A nanobody against Mutator protein MutT4, mutation by mutation

The target was Mutator protein MutT4: MIREGEERRVYILGYIEELRKVVGTRPLILVGSAIIILNDNQEVLLQYRSDTYDWGVPGGAMELGETTEETARRELFEETGLNAKIMQFIGVLSGKEVYFQYPNGDEIFNVIHLYQGHHVSGELRLDHEGLQLQYFPVDKLPNLNKTTEKILQKFLYALTE

The starting binder was a nanobody (VHH) of 122 residues: QVQLVESGGGLVQAGGSLRLSCAASGRTFSRYNFGWFRQAPGKERDIVAAIQWDEVNKYYADSVKGRFTISRDNAKNTVYLQMNSLKPEDTAVYYCNAVLPSADPRESIRSWGQGTQVTVSS

Structure prediction before any mutation:
């Protein structure tokens, strides 16, 4: 059956799911993108996720054939309904600080390409993977997942350089 | 996959308390994240509270903060929602949800209970 809203994917499993069927829970290096969106009050957009039940920035894993910027734009739109005319590249997070073991046993080392979106358009809407979207002042952040903590640390550091 | 059965709903006067239970089957209970959702007539299903598998993070909707408490007992394979200071606005069918997260969110395993009715009379 064709799933509407899944960007024209039909009956095919995602890249990670197909790979996991072959390798099981063994550690993988997974490439993805994360996106910082600030409103006019310099508040950061966060999503409360329906899978991990934590707050994080929009983002996700690269699909086959995408650039990291294409991944950022796709994930931003899918998760938030927003588009950004400019995706400013901030940097990459990798290594042990972006290791994660999922409760199902899957282990990953992320390579996260961090972008800030500018000239944002569209209206906020949730997808299947989010339960809430909200802007937070950077001095009043909710409890974040560990990866988003590192992402925001890198972003804020880049602002002072 | 996990099967979920909610219980503990019923009719209660405003200001009263109820404790909902969500009994889960399966040996992987301790790996699941759990949430309580509610759906009032004519409204969409909304998250009420959530608890991660490792209990580090809990979430409460603004409308229930300070009144509701989510907890889990891994030895009993049960998640609880303690609801205090109930208001007529809390009237809804309450659903338990279980999620086993995956690196690809589309592959997360999700299960829903059948729901339990909570009715708060004024």
């Amino acid at each position: 059956m064709i799933r509407e809203g899944e960007e024209r994917r039909v009956y095919i499993l995602g890249y990670i799911e197909e790979l996991r069927k072959v390798v099981g829970t063994r550690p993988l290096i997974l490439v993805g993108s994360a996106i910082i969106i600030l409103n006019d009050n310099q508040e950061v957009l966060l999503q409360y996720r329906s899978d991990t039940y934590d707050w994080g920035v929009p983002g996700g894993a690269m699909e086959l054939g995408e650039t990291t910027e294409e991944t950022a734009r796709r994930e931003l739109f899918e998760e938030t309904g927003l588009n950004a005319k400019i995706m400013q590249f901030i940097g990459v997070l990798s290594g042990k600080e972006v290791y994660f073991q999922y409760p199902n046993g899957d282990e990953i080392f992320n390579v996260i390409h961090l972008y800030q979106g500018h000239h944002v358009s569209g209206e906020l809407r949730l997808d299947h993977e989010g339960l809430q979207l909200q802007y937070f002042p950077v001095d009043k952040l909710p409890n974040l997942n560990k990866t988003t903590e590192k992402i925001l640390q890198k972003f804020l550091y880049a602002l002072t350089e | 996959q996990v099967q979920l059965v909610e219980s503990g709903g019923g009719l209660v006067q405003a200001g009263g308390s109820l404790r909902l239970s969500c009994a889960a089957s399966g040996r992987t209970f301790s790996r699941y994240n759990f949430g309580w959702f509610r759906q009032a007539p004519g409204k969409e299903r909304d998250i009420v509270a959530a608890i991660q598998w490792d209990e580090v993070n809990k979430y409460y909707a603004d409308s229930v903060k300070g009144r509701f408490t989510i907890s889990r007992d891994n030895a009993k394979n049960t998640v609880y929602l303690q609801m205090n200071s109930l208001k007529p606005e809390d009237t809804a069918v309450y659903y338990c949800n279980a999620v086993l997260p995956s690196a690809d969110p589309r592959e997360s395993i999700r299960s829903w209970g059948q729901g339990t009715q909570v009715t708060v009379s004024s």

The site centered on the target's stretch from Tyr48 to Trp55, where a short loop joins two strands. It also took in Leu131 and Gln132 on a strand, the loop residues Pro103 and Asn104, and a helix bearing Ile16 and Glu17. At the start, all three binding loops of the nanobody (CDR1, CDR2 and CDR3) met the target's Tyr53, its framework covered Leu131, and CDR3 reached to the helix. Residues are numbered sequentially along each chain, not by an antibody scheme. However plausible they look, the structures and binding effects described here were computed, not measured.

The first mutant had glutamine in place of Leu100 in the binder's CDR3, which seemed inconsequential for predicted binding. The leucine had rested against the target's Pro103 and Asn104, whereas glutamine only grazed Asn104. Small gains and losses elsewhere may have evened things out, but the result suggested that a hydrophobic side chain was not essential here. The starting design remained the running best.

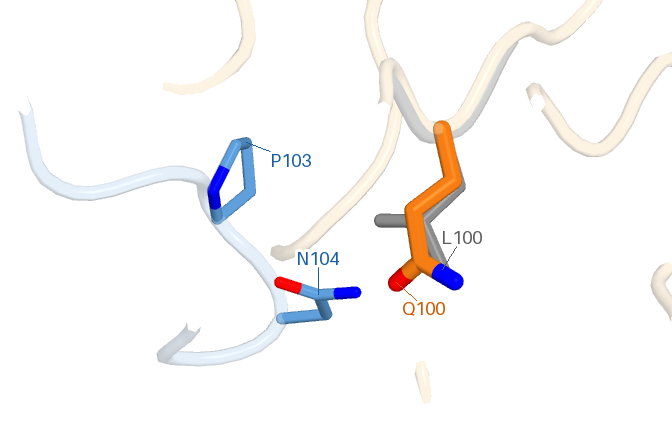
Glutamine (orange) in place of the binder's Leu100 (gray), with the target's Pro103 and Asn104 in blue. Throughout, dashed lines are the polar contacts of just the one model drawn; the description keeps to bonds found in a majority of the models.

Tyrosine in place of Asn57 in CDR2, together with tryptophan in place of Asp104 in CDR3, produced far looser predicted binding than the running best. Asn57 had been at the fringe of the target's Tyr53, Asp54 and Asn143, and Asp104 had lain against the target's Ile16. The mutant could not be placed reliably on the target, so its contacts could not be read. Both mutations replaced a small polar side chain with a large aromatic one, making crowding a possible cause at either position. Neither was kept.

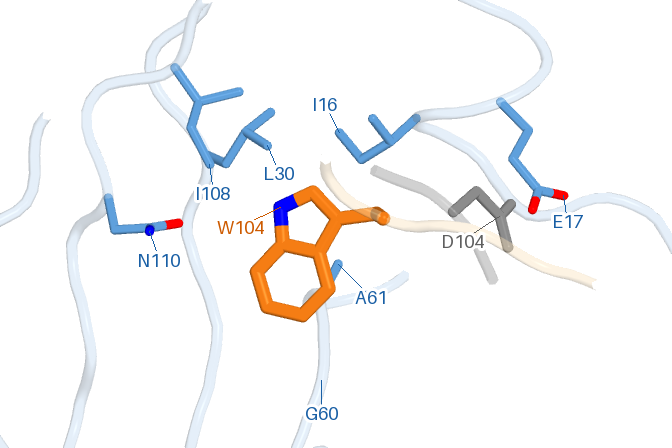
Tryptophan in place of the binder's Asp104, with target residues including Ile16, Glu17 and Ile108.

Given glycine in place of Ser108 in CDR3, binding was expected to be greatly diminished. The serine had only brushed the target's Asp51, yet the mutant had no dependable binding position, so direct contacts did not explain the loss. Glycine allows a backbone many more conformations, and it may have loosened the shape of CDR3. The serine stayed.

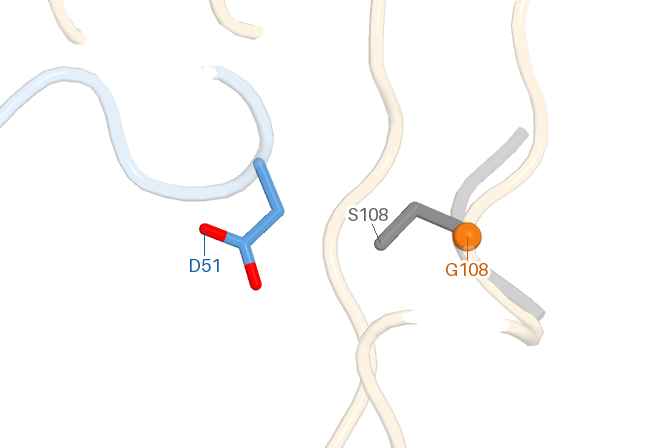
Glycine in place of the binder's Ser108, with the target's Asp51.

For the binder carrying serine in place of Asn33 in CDR1, association with the target was predicted to be favored over the running best. Asparagine had hydrogen-bonded to the backbone of the target's Asp51 and Thr52 while leaning on Tyr53. Serine kept only the Tyr53 contact, but other parts of the binder gained: Ile47 reached the target's Tyr53, Pro101 formed a backbone-to-backbone hydrogen bond with the target's Asn104, and Ser102 settled against that same residue. The smaller side chain may have let the nanobody seat itself better, repaying the lost hydrogen bonds. This mutant became the running best.

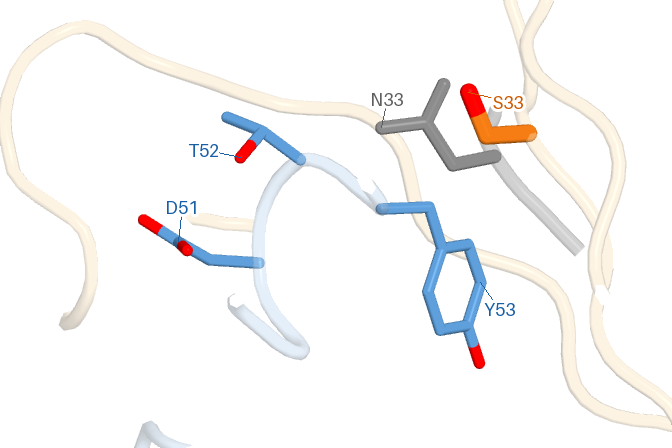
Serine in place of the binder's Asn33, with the target's Asp51, Thr52 and Tyr53.

Tyrosine in place of Gln52 and valine in place of Tyr59, both in CDR2, appeared highly unfavorable to predicted binding. Gln52 had hydrogen-bonded to the target's Asp54 and Thr52 backbone while lying along Tyr53. Tyr59 had met the target's aromatic Tyr48 and Trp55 and hydrogen-bonded to Gln132. No trustworthy complex emerged for the mutant. A tyrosine would struggle to copy glutamine's bonding geometry, and valine lacks tyrosine's reach and hydroxyl, so either mutation could have been responsible. Both were dropped.

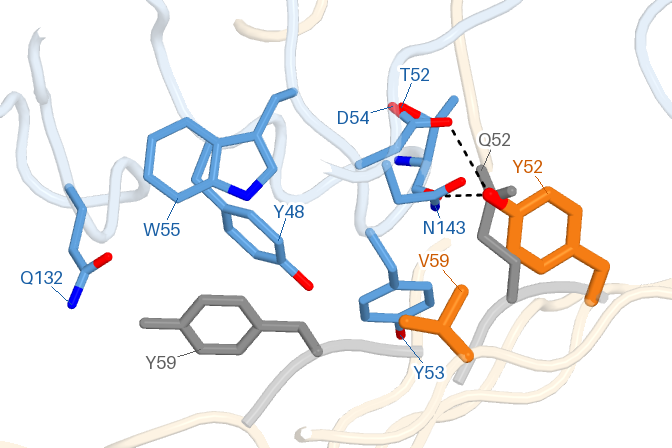
Tyrosine in place of the binder's Gln52 and valine in place of its Tyr59, with target residues including Tyr48, Thr52, Asp54, Trp55 and Gln132.

In the prediction, tryptophan in place of Pro105 in CDR3 made binding weaker. Proline had sat against the target's Asp51, and tryptophan kept that contact while adding Glu129, so the contacts alone did not account for the result. Proline restricts the backbone, and that restraint may have been worth more than the added surface. The running best kept its proline.

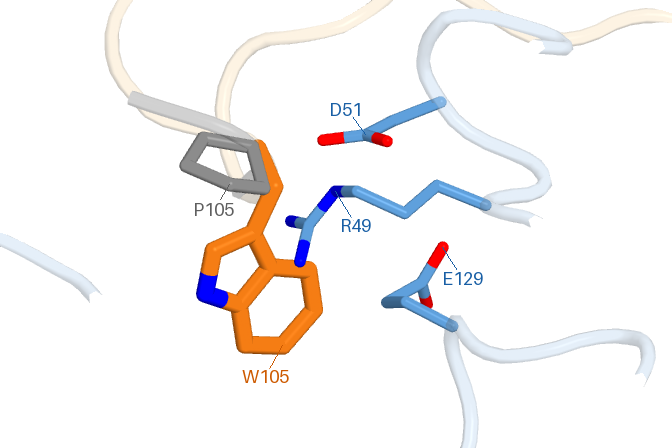
Tryptophan in place of the binder's Pro105, with the target's Arg49, Asp51 and Glu129.

Leucine in place of Gly35, at the end of CDR1, produced much looser computed binding than the running best. Glycine had been just within reach of the target's Tyr53, and with leucine the binder's placement became uncertain. Because glycine has no side chain, it can serve simply by leaving room, and leucine probably intruded on space needed by the target's tyrosine or by neighboring binder residues. The mutation was not kept.

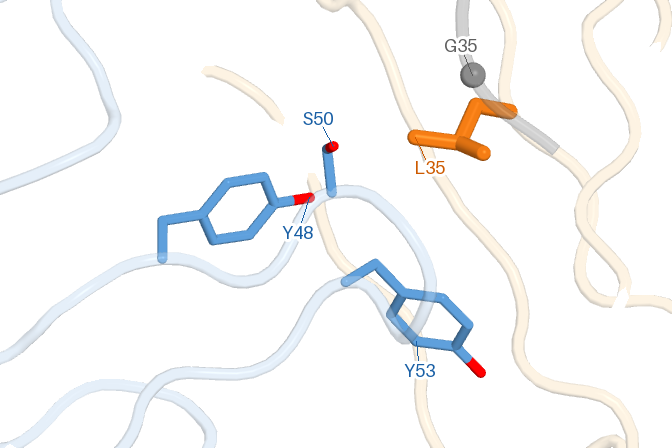
Leucine in place of the binder's Gly35, with the target's Tyr48, Ser50 and Tyr53.

Given glycine in place of Arg31 in CDR1 and threonine in place of Ser102 in CDR3, the expectation was diminished binding. Arg31 had lain against the target's Pro103 and hydrogen-bonded to its backbone, whereas glycine hardly reached it. Threonine exchanged serine's close contact with the target's Asn104 for glancing ones with Tyr102, Asn104 and Asp106. The binder's Leu100 also came away from Pro103, and its Pro101 and Ala103 lost backbone hydrogen bonds to the target's Asn104 and Asp106, respectively. The hold on this whole loop seemed to slacken, though neither mutation could be singled out. Both were discarded.

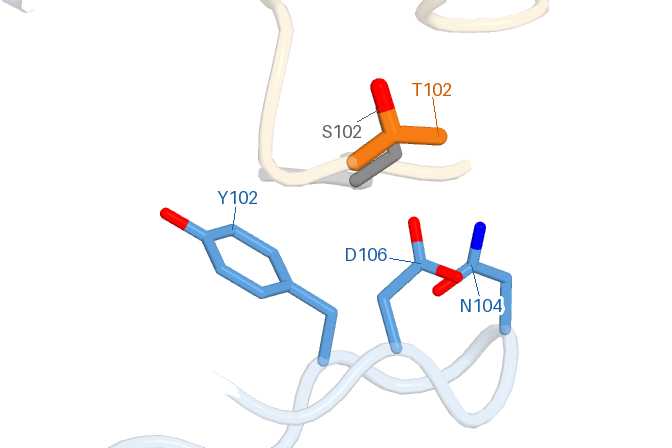
Threonine in place of the binder's Ser102, with the target's Tyr102, Asn104 and Asp106.

With glutamate in place of Asp104 in CDR3, modelled association was favored over the running best. In that design the aspartate had hydrogen-bonded to the backbone of the target's Glu17, bringing like charges close. Glutamate gave up the bond and rested against Glu17 instead. The negative charges were still near each other, so this was no simple escape from repulsion; perhaps the extra methylene group allowed a more comfortable fit against the helix. The mutation joined Ser33 in the running best.

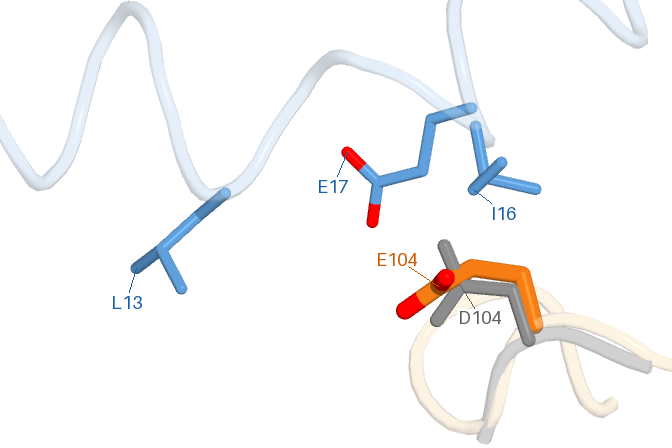
Glutamate in place of the binder's Asp104, with the target's Leu13, Ile16 and Glu17.

Leucine in place of Asn97 and asparagine in place of Pro101, both in CDR3, were predicted to make binding far weaker. Asn97 had hydrogen-bonded to the target's Tyr53, which a leucine side chain cannot do. Pro101 had fitted against the target's Thr52 and Pro103 and shared a backbone hydrogen bond with Asn104. The mutant found no convincing position on the target. Losing the polar partner of Tyr53 was a plausible cause, but it could not be separated from the change at position 101, and the running best stood.

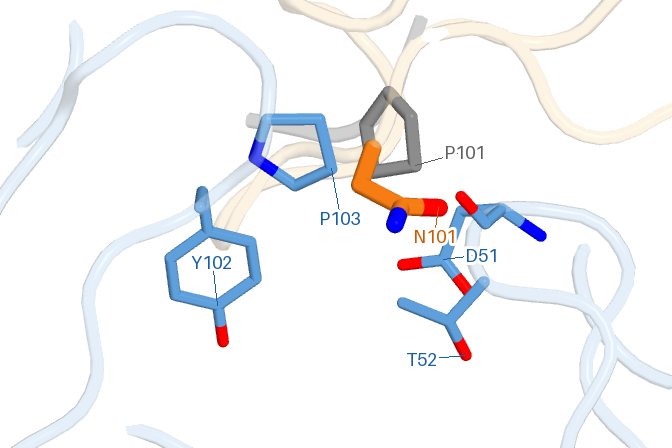
Asparagine in place of the binder's Pro101, laid onto the earlier design's pose, with the target's Asp51, Thr52, Tyr102 and Pro103.

Glycine in place of Phe34 in CDR1, with glutamate in place of Arg106 in CDR3, seemed strongly unfavorable to computed binding. Arg106 had touched the target's Leu13 and formed a salt bridge with Glu17, while the oppositely charged glutamate made no lasting contact. Position 34 only skimmed the target's Tyr53 before and after, but it usually points into a nanobody's core, where glycine would leave a cavity. Despite some new contacts elsewhere, the binder's Phe37 and Ile47 lost the target's Leu131, and its Gln52 lost Tyr53. Charge reversal, a disturbed fold or both could have been the cause. Neither mutation was carried forward.

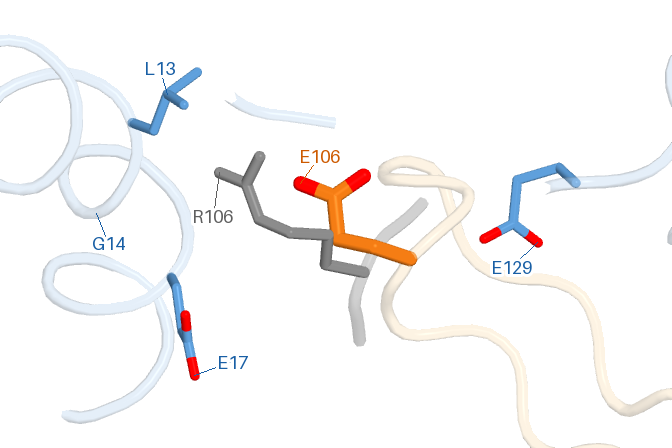
Glutamate in place of the binder's Arg106, with the target's Leu13, Gly14, Glu17 and Glu129.

Serine in place of Pro101 and arginine in place of Ser102, neighbors in CDR3, produced tighter predicted binding than the running best. Serine gave up proline's contact with the target's Thr52, but kept the Pro103 contact and the backbone bond to Asn104, and added a hydrogen bond to the backbone of Asp51. Arginine stayed against the target's Asn104 and formed a salt bridge with Asp106, which takes a length and charge that serine lacks. The binder's Trp53 also gained the target's Phe100. Both mutations made chemical sense, but the credit belonged to the pair, which entered the running best together.

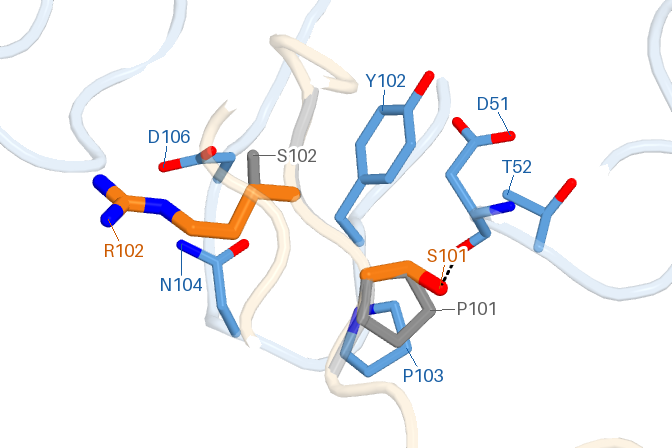
Serine in place of the binder's Pro101 and arginine in place of its Ser102, with target residues including Asp51, Pro103, Asn104 and Asp106.

Given lysine in place of Arg31 in CDR1 and phenylalanine in place of Trp53 in CDR2, binding was expected to diminish. Lysine scarcely met the target's Pro103, where arginine had rested. Phenylalanine kept tryptophan's contact with Pro103 but not with the target's Phe100, and the binder's Ser101 lost its backbone bond to the target's Asn104. Each mutation preserved chemical class while shrinking the side chain, suggesting that coverage of this patch mattered. The pair was not kept.

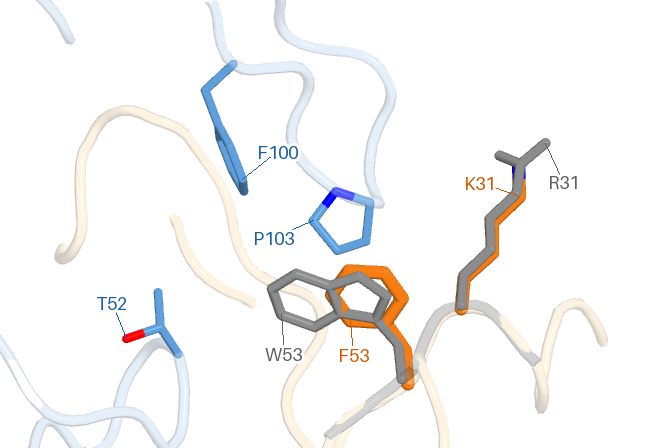
Phenylalanine in place of the binder's Trp53 and lysine in place of its Arg31, with the target's Thr52, Phe100 and Pro103.

For the binder carrying lysine in place of Ser33 in CDR1, predicted association was heavily disfavored relative to the running best. Serine had nestled against the target's Tyr53, and with lysine no reliable arrangement was found. Size offered a consistent reading of this position: serine did best, the larger asparagine was tolerated, and the long, charged lysine apparently did not fit, even with acidic target residues nearby. Ser33 stayed.

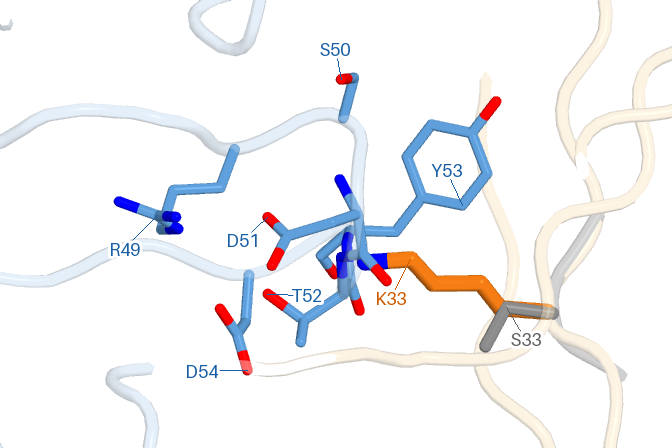
Lysine in place of the binder's Ser33, laid onto the earlier design's pose, with the target's Arg49 through Asp54.

Tyrosine in place of Phe34 in CDR1 and threonine in place of Pro105 in CDR3 made modelled binding much weaker. Threonine kept proline's contact with the target's Asp51, hydrogen-bonded to Arg49 and Asp51, and reached Glu129. Position 34 remained marginal to the target's Tyr53, and the binder's Arg31 traded its packing against the target's Pro103 for a bond to that residue's backbone. These contacts did not explain so large a loss. A hydroxyl buried in the nanobody's core or a more flexible CDR3 might have, and both mutations were dropped.

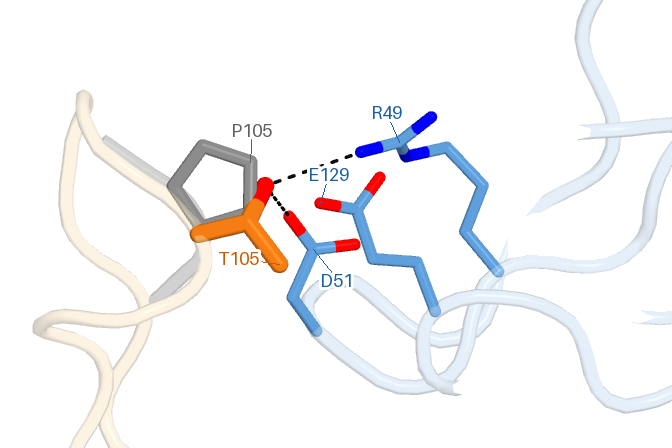
Threonine in place of the binder's Pro105, with the target's Arg49, Asp51 and Glu129.

Alanine in place of Ser101 and serine in place of Arg110, both in CDR3, appeared very unfavorable to predicted binding. The mutant could not be positioned with any certainty. Alanine lacks the hydroxyl with which Ser101 presumably bonded to the backbone of the target's Asp51, but proline had been tolerated there without one. Arg110 had made only faint contact with the target's Ser50 and Asp51, though its charge may have suited that acidic neighborhood or supported the loop. The cause remained unresolved, and the running best was unchanged.

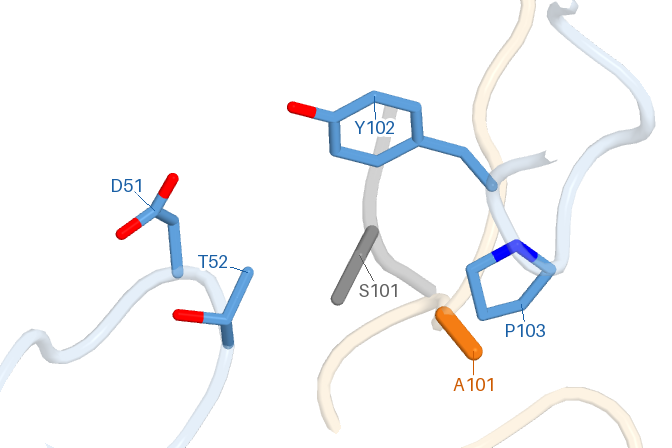
Alanine in place of the binder's Ser101, laid onto the earlier design's pose, with the target's Asp51, Thr52, Tyr102 and Pro103.

The best design overall carried serine in place of Asn33, serine in place of Pro101, arginine in place of Ser102 and glutamate in place of Asp104. It was predicted to bind far better than the starting nanobody, with a confidently modelled interface.

Its sequence was: QVQLVESGGGLVQAGGSLRLSCAASGRTFSRYSFGWFRQAPGKERDIVAAIQWDEVNKYYADSVKGRFTISRDNAKNTVYLQMNSLKPEDTAVYYCNAVLSRAEPRESIRSWGQGTQVTVSS

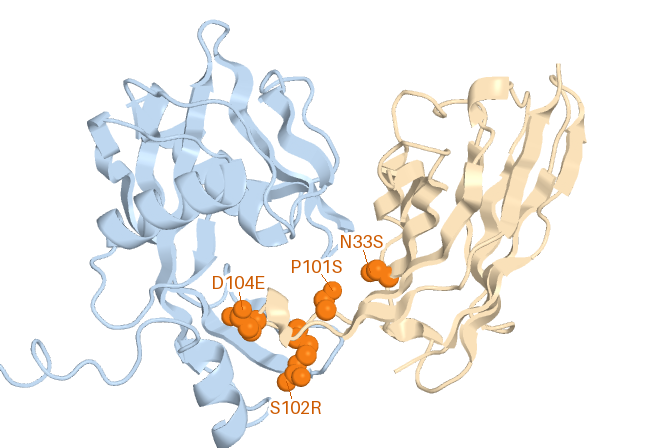
The whole final complex, with the target in pale blue, the binder in pale orange and the side chains that differ from the start as orange spheres.

The predictions favored a binder that enclosed the target's Tyr53 without crowding it. That meant small residues at binder positions 33 and 35, hydrogen bonding from Gln52 and Asn97, and a nonpolar surround of Phe37, Ile47, Ala50 and Val99, with Tyr59 against the target's Tyr48 and Trp55. Around the target's Pro103, they favored the binder's large Arg31 and Trp53, along with Ser101 and Arg102 as a pair, supplying hydrogen bonds to the target's backbone and a salt bridge to its Asp106. Binder position 100 tolerated either leucine or glutamine. Toward the target's helix, they favored glutamate over aspartate at binder position 104, followed by Pro105 and probably a positive charge at 106.

The predictions disfavored long or bulky side chains at binder positions 33 and 35, tryptophan at 105 and glycine at 108. Paired mutations gave less certain warnings against replacing the binder's Arg31, Phe34, Gln52, Trp53, Tyr59, Asn97, Arg106 or Arg110, and against large aromatics at 57 and 104. Added contacts alone did not ensure better predicted binding, which seemed to depend as much on preserving the shape of the nanobody and its CDR3.